Target, a DUF2845 domain-containing protein from Betaproteobacteria: MLKKYAAAVIMTAICSLSNAQAAPNQAPVKGGLCYGTPQALNCEHLGKVTVKEIYEKGWRVVAYVKEGPNTVTVVIEEQR

Starting minibinder: DDDALPSANMTPRQMRRMFRVVDQYIERLEAGGNPSPEKIDVAESLADRLEVRVKRFRPDYRRYFRRELRRLFRKIRRLRAQ

Structure prediction before any mutation:
Amino acid sequence: MLKKYAAAVIMTAICSLSNAQAAPNQAPVKGGLCYGTPQALNCEHLGKVTVKEIYEKGWRVVAYVKEGPNTVTVVIEEQR
Amino acid sequence: DDDALPSANMTPRQMRRMFRVVDQYIERLEAGGNPSPEKIDVAESLADRLEVRVKRFRPDYRRYFRRELRRLFRKIRRLRAQ
């Protein structure tokens, strides 16, 4: 389940941009970088987490780059 | 945890890869056209995190990475001006 979020996000991250205009009463959405394995990522803002925990904490994976056989660099964003 | 990327001693190669990841994210926003303000906020947040890490490098690497940061922030400003 969590693996497909990471893969799908890289391939389609920009193509389906939302045109919704949210009310300007929200703090800026944060992004962060993570490094490690899908089971043990060190993430800015979140600390040491799994991919599942990223989503549980109100964030999502939006891109990744494979670093080695079991290691990735991941881009996360705060969800609204 | 404000600096949770692996280890305080990031190599220049690891740092260049982080820049590549952020640059690719921004280029995807540019290619898609008219990205949402939230996506631009994310891009800026990512660049801010890189800026914090650049300060830990030797002066020659810092100079190189600062030049790369200026390029990323210029792209972000262009996106916000659309």

All structures and binding outcomes here were predicted from models of the target with its binder, and none was measured.

## Trial 1: K39R

K39R, in the binder's second helix, was far superior to the starting design by the score. Lysine had formed a salt bridge with target E77. Arginine kept it and also packed against E77, despite lying near the target's positively charged R60. Its broad guanidinium group probably suited the carboxylate better, though the pose also shifted, bringing binder Q14 into a hydrogen bond with target Y35. This became the working design.

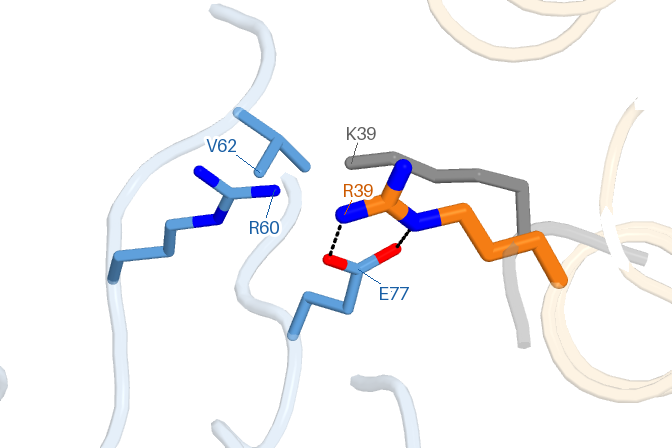
K39R near target R60, V62 and E77, with the old side chain in gray, the new one in orange and target residues in blue. The close-ups each come from a single predicted structure, whose polar contacts are dashed; only those that persist from model to model count as bonds in the text.

## Trial 2: A4L, R17I, R39S

A4L in the N-terminal loop, R17I in the first helix and R39S in the second were together inferior by the score, and were dropped. L4 only grazed target E44, while I17 lay against target V65 and E67 as arginine had. Serine gave up the salt bridge to target E77, a plausible cost that could not be separated from the other changes.

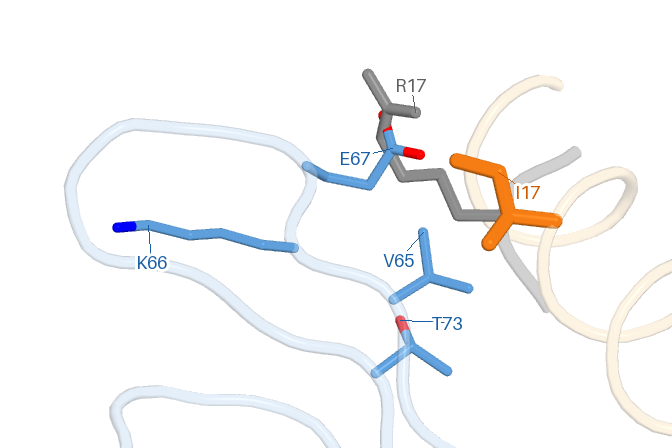
R17I beside target V65, K66, E67 and T73.

## Trial 3: A4V, M18A, V21A

Combining A4V with the first-helix changes M18A and V21A gave a design inferior by the score. Binder M18 had rested on target L33 and T73, and V21 on the strand residues A63–V65 and T73–V75. The alanines hardly reached these surfaces, and V4 remained peripheral. Thinner packing may have contributed, and the changes were discarded.

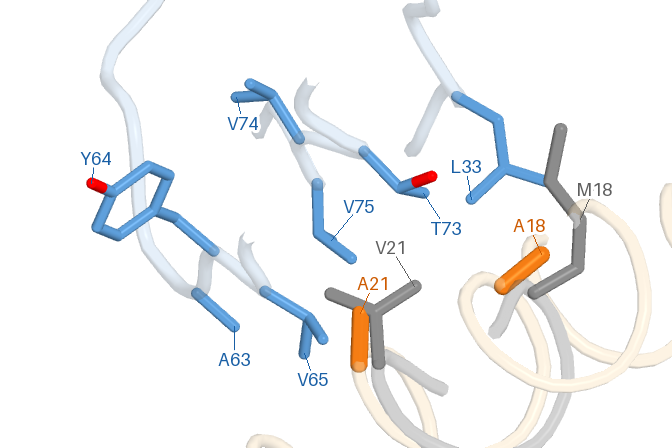
V21A and M18A facing target L33, A63–V65 and T73–V75.

## Trial 4: A4P

By the score, A4P alone was far inferior to the working design and was not kept. Alanine had brushed target N42, C43 and E44, whereas proline made no lasting contact. Elsewhere, binder Q14 lost its hydrogen bond to target Y35. Proline restricts the backbone and may have repositioned the loop unfavorably in this sequence.

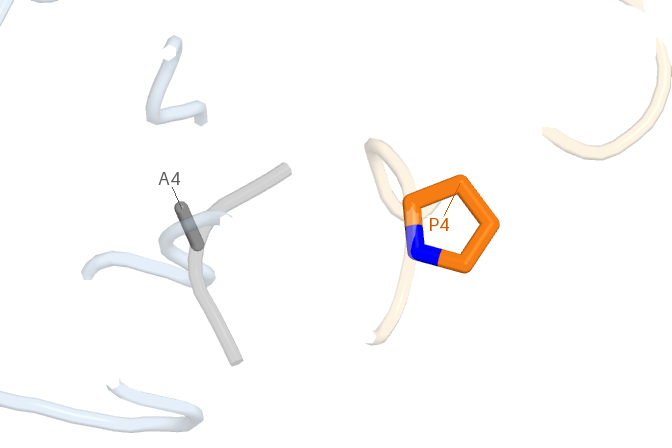
A4P, with the old binder laid onto the new pose and no target residue close enough to draw.

## Trial 5: M18A

M18A on its own proved far inferior by the score. Methionine's long nonpolar side chain had reached target L33 and T73, and alanine held on to neither. That lost packing probably mattered in this design, although it did not explain why the same change fared less badly in trial 3's combination. M18 stayed.

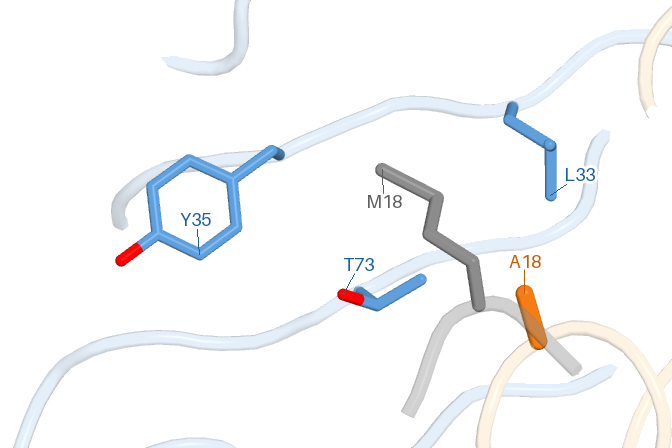
M18A opposite target L33, Y35 and T73.

## Trial 6: D3A

D3A, in the N-terminal loop, was far inferior by the score and was set aside. Neither side chain consistently touched the target, and binder L46 merely replaced V42 against target G31. The contacts did not explain so large a drop.

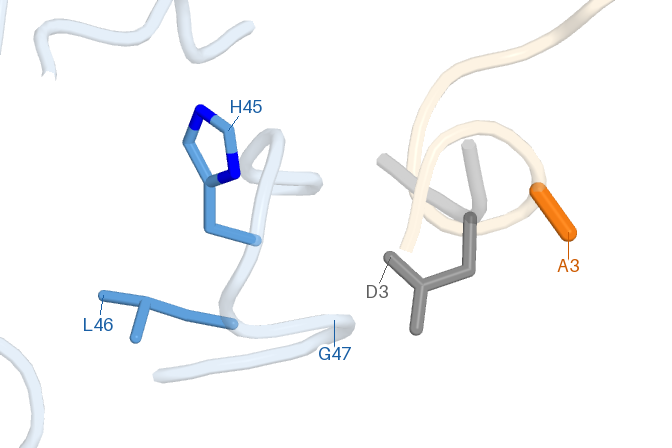
D3A with target H45, L46 and G47.

## Trial 7: L46E

The second-helix change L46E left the design far inferior by the score. Leucine had sat against target G32, L33 and V75, and with glutamate the complex could not be modeled reliably. Burying a charge against this nonpolar patch would cost it its surrounding water without supplying a partner, a likely reason for the result. Leucine was retained.

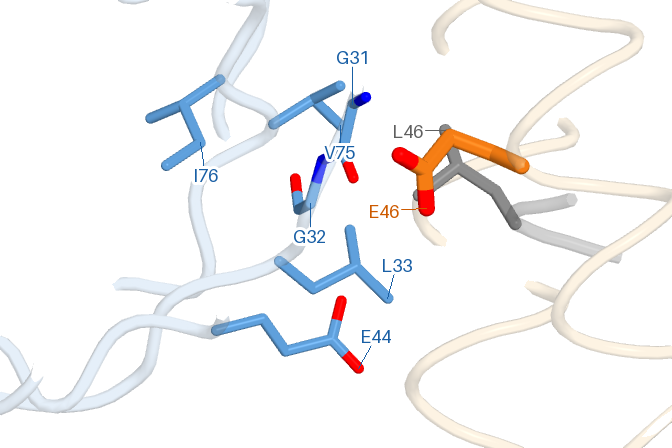
L46E among target G31–L33, E44, V75 and I76.

## Trial 8: A4V, V21A, R66F

A4V and V21A, joined by R66F in the third helix, were inferior by the score and went no further. V4 packed against target E44 and G47, but A21 again only skimmed the strands that valine had covered. Binder position 66 stayed clear of the target with either side chain. The loop's new contacts were evidently not enough to carry the combination.

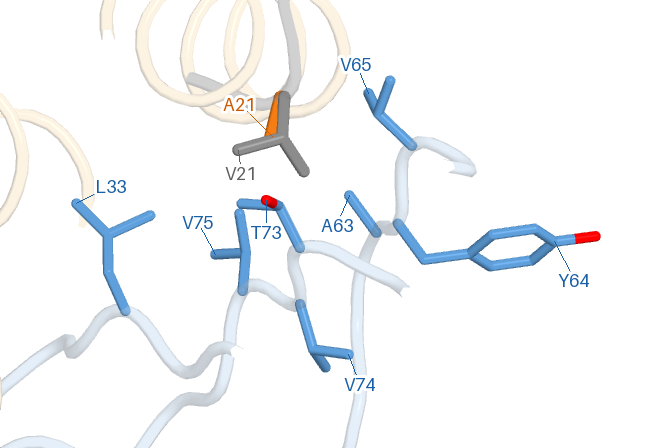
V21A over target L33, A63–V65 and T73–V75.

## Trial 9: R28E

R28E, in the first helix, ranked far inferior by the score. Arginine had donated a hydrogen bond to the backbone of target V62, whereas glutamate made no stable contact. The pose shifted, and binder R17 and R20 lost their packing on target E67 and V65. The bond may have anchored this helix, so far as one change could show, and R28 was kept.

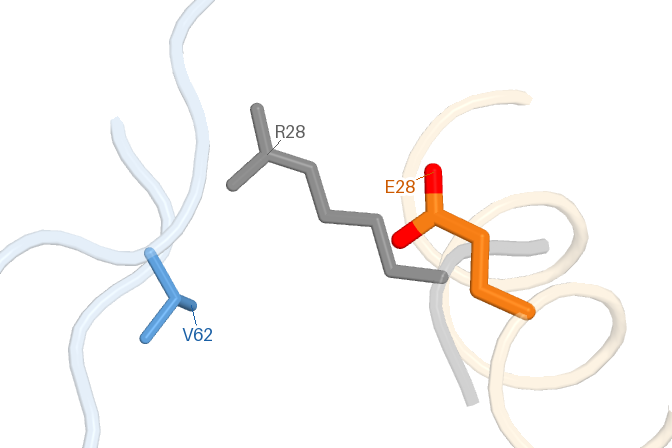
R28E next to target V62.

## Trial 10: A4P, V21A, V42I

A4P and V21A, with V42I in the second helix, were superior by the score and formed the new working design. P4 now packed on target C43 and E44, while A21 touched the strands only lightly. Binder V42 had covered target V29–G31, and the larger isoleucine lay against P28, K30 and G31. Binder P6 also settled on target Y35, and Q24 hydrogen-bonded to the backbone of target Y64.

A4P and V21A had previously appeared only in inferior designs, which made V42I a tempting explanation. It was never tested alone, however, so the gain belonged to the combination.

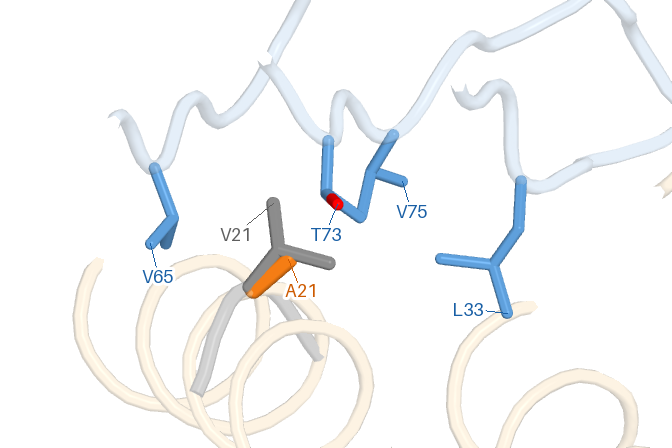
V21A near target L33, V65, T73 and V75, with the old binder laid onto the new pose.

## Trial 11: P4S, Y25H, L46K

The set of P4S, Y25H in the first helix and L46K was inferior by the score and was not adopted. Binder Y25 had packed on target V62, V75 and E77 and hydrogen-bonded to E77, while P4 had met target C43 and E44, and L46 target G32. The binder took a different pose in which none of the replacements held a contact. Histidine's shorter reach and another charge at position 46 were both possible causes.

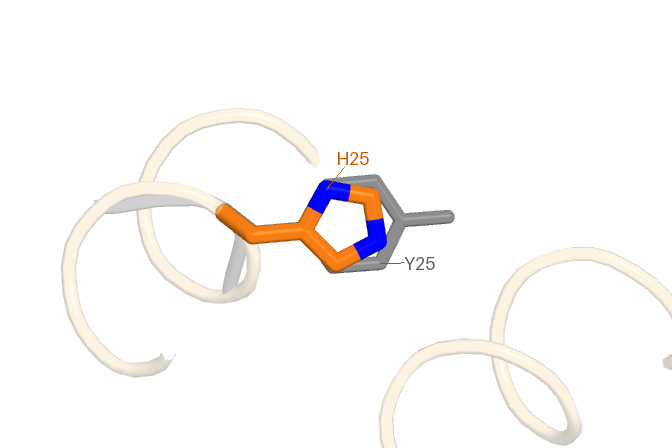
Y25H, with the old binder laid onto the new pose and no target residue near enough to show.

## Trial 12: R20A

R20A, in the first helix, was about level with the working design by the score. Alanine packed on target V65 as arginine had, suggesting that the part of the side chain nearest the backbone sufficed here. The working design kept R20.

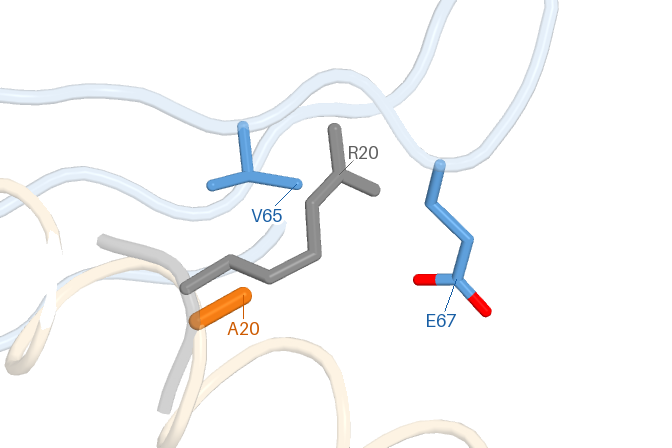
R20A alongside target V65 and E67.

## Trial 13: P4V

P4V left the score essentially unchanged and was not carried forward. Valine lost proline's contacts with target C43 and E44, and binder Q24 lost its bond to the backbone of target Y64. These interactions apparently added little in this design.

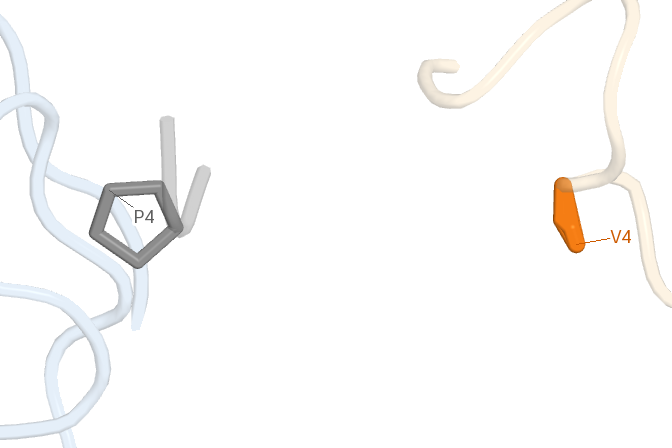
P4V, with the old binder laid onto the new pose and no target residue within drawing range.

## Trial 14: D3N, M18S, L46M

Together, D3N, M18S and L46M were superior by the score, and all entered the working design. N3 packed on target H45, where aspartate had made no lasting contact. Flexible, nonpolar M46 kept leucine's contact with target G32 and also reached V75. S18 only grazed target L33, on which methionine had packed, so a large residue there was not always required.

Binder R17 also gained a hydrogen bond to target T73, and R20 a salt bridge to target E67. No single change could be credited.

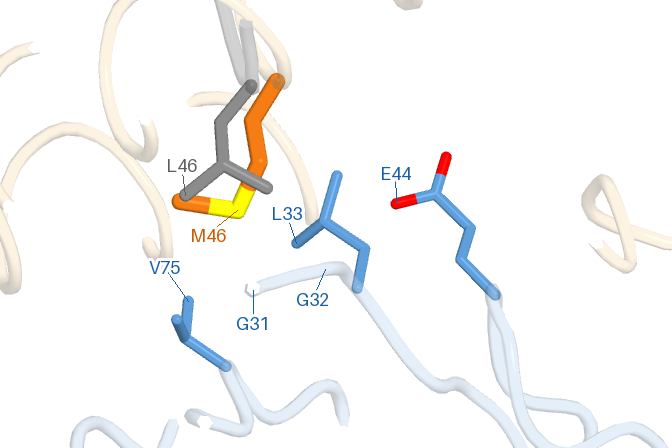
L46M against target G31–L33, E44 and V75.

## Trial 15: Q14T, S18A, E51R

Q14T and S18A in the first helix, plus E51R in the second, came out inferior by the score and were dropped. Threonine lost glutamine's faint contact with target Y35, A18 brushed target L33 and T73 as serine had, and binder position 51 made no steady contact either way. The loss of binder E38's salt bridge to target R80 may have mattered, but the changed residues' own contacts explained little.

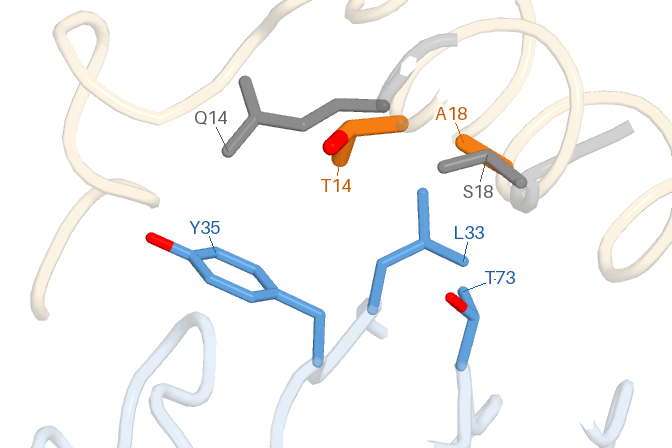
S18A and Q14T near target L33, Y35 and T73.

## Trial 16: P6M, Q24I, R39E

With P6M in the loop, Q24I in the first helix and R39E, the design was far inferior by the score. M6 lay on target E44 instead of Y35 and N42, and I24 packed on target A63, which glutamine had only grazed. E39 replaced the salt bridge to target E77 with neighboring negative charges. Repulsion probably contributed, though it was not isolated. None of the changes was kept.

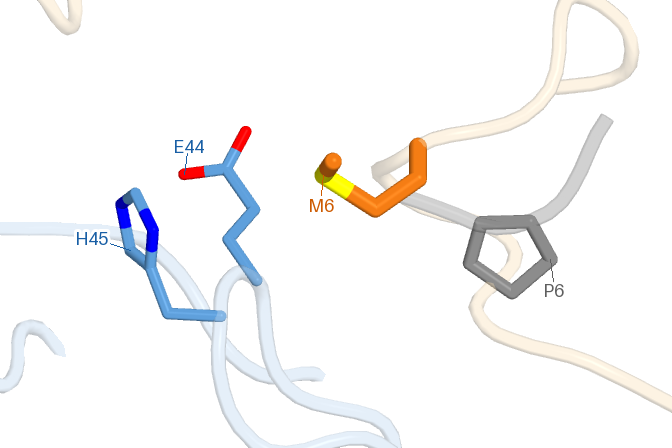
P6M by target E44 and H45, with the old binder laid onto the new pose.

## Trial 17: R20Y, E38F, R39M

R20Y, with E38F and R39M in the second helix, was far inferior by the score and was discarded. Binder R20, E38 and R39 had formed salt bridges with target E67, R80 and E77, respectively. Uncharged replacements could form none of these, and no reliable pose emerged. The charge pairs may collectively have helped orient the helices.

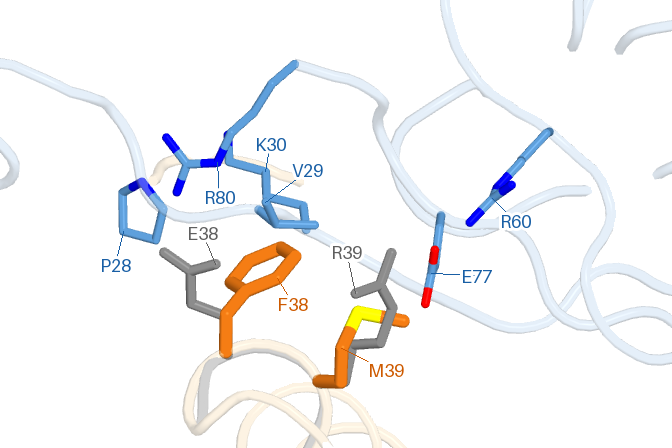
E38F and R39M near target P28–K30, R60, E77 and R80, with the variant laid onto the earlier design's pose.

## What the predictions favor

The best design came from trial 14 and carried D3N, A4P, M18S, V21A, K39R, V42I and L46M. It was far superior to the start by the score, with a confidently predicted interface.

Final sequence: DDNPLPSANMTPRQMRRSFRAVDQYIERLEAGGNPSPERIDIAESMADRLEVRVKRFRPDYRRYFRRELRRLFRKIRRLRAQ

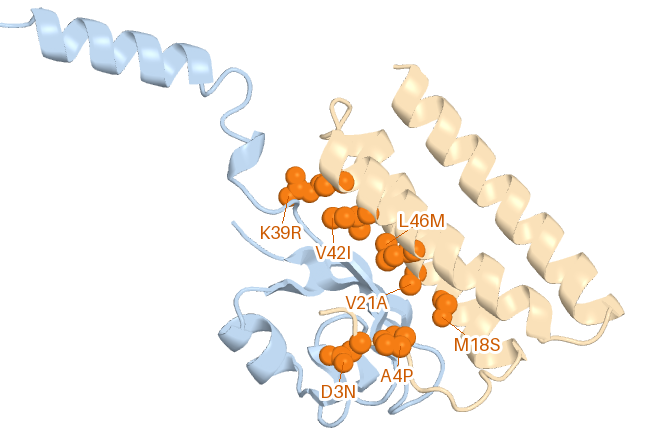
The final complex, with the target in pale blue, the binder in pale orange and side chains that differ from the start as orange spheres.

The predictions favored nonpolar side chains over the target's strands and adjoining loop: binder I42 on target V29–G31, M46 on G32 and V75, and V22 and L50 on L33. Binder Y25 combined packing on target V62 and V75 with a hydrogen bond to E77, while the binder's loop placed N3 on target H45 and P6 on Y35 and N42.

Around this packing, the models favored complementary charges and hydrogen-bond donors. The clearest single-change support was for R39 facing target E77 and R28 reaching the backbone of target V62. Binder R17 and R20 paired with target E67, E38 with R80, and R49 with E44, though their individual worth was less certain.

The predictions argued against a charge at binder position 46, glutamate at 28, alanine at 3 and loss of the positive charge at 39. Proline at 4 and small residues at 18 and 21 improved the score only within particular combinations, so they should be judged together with the rest of the sequence.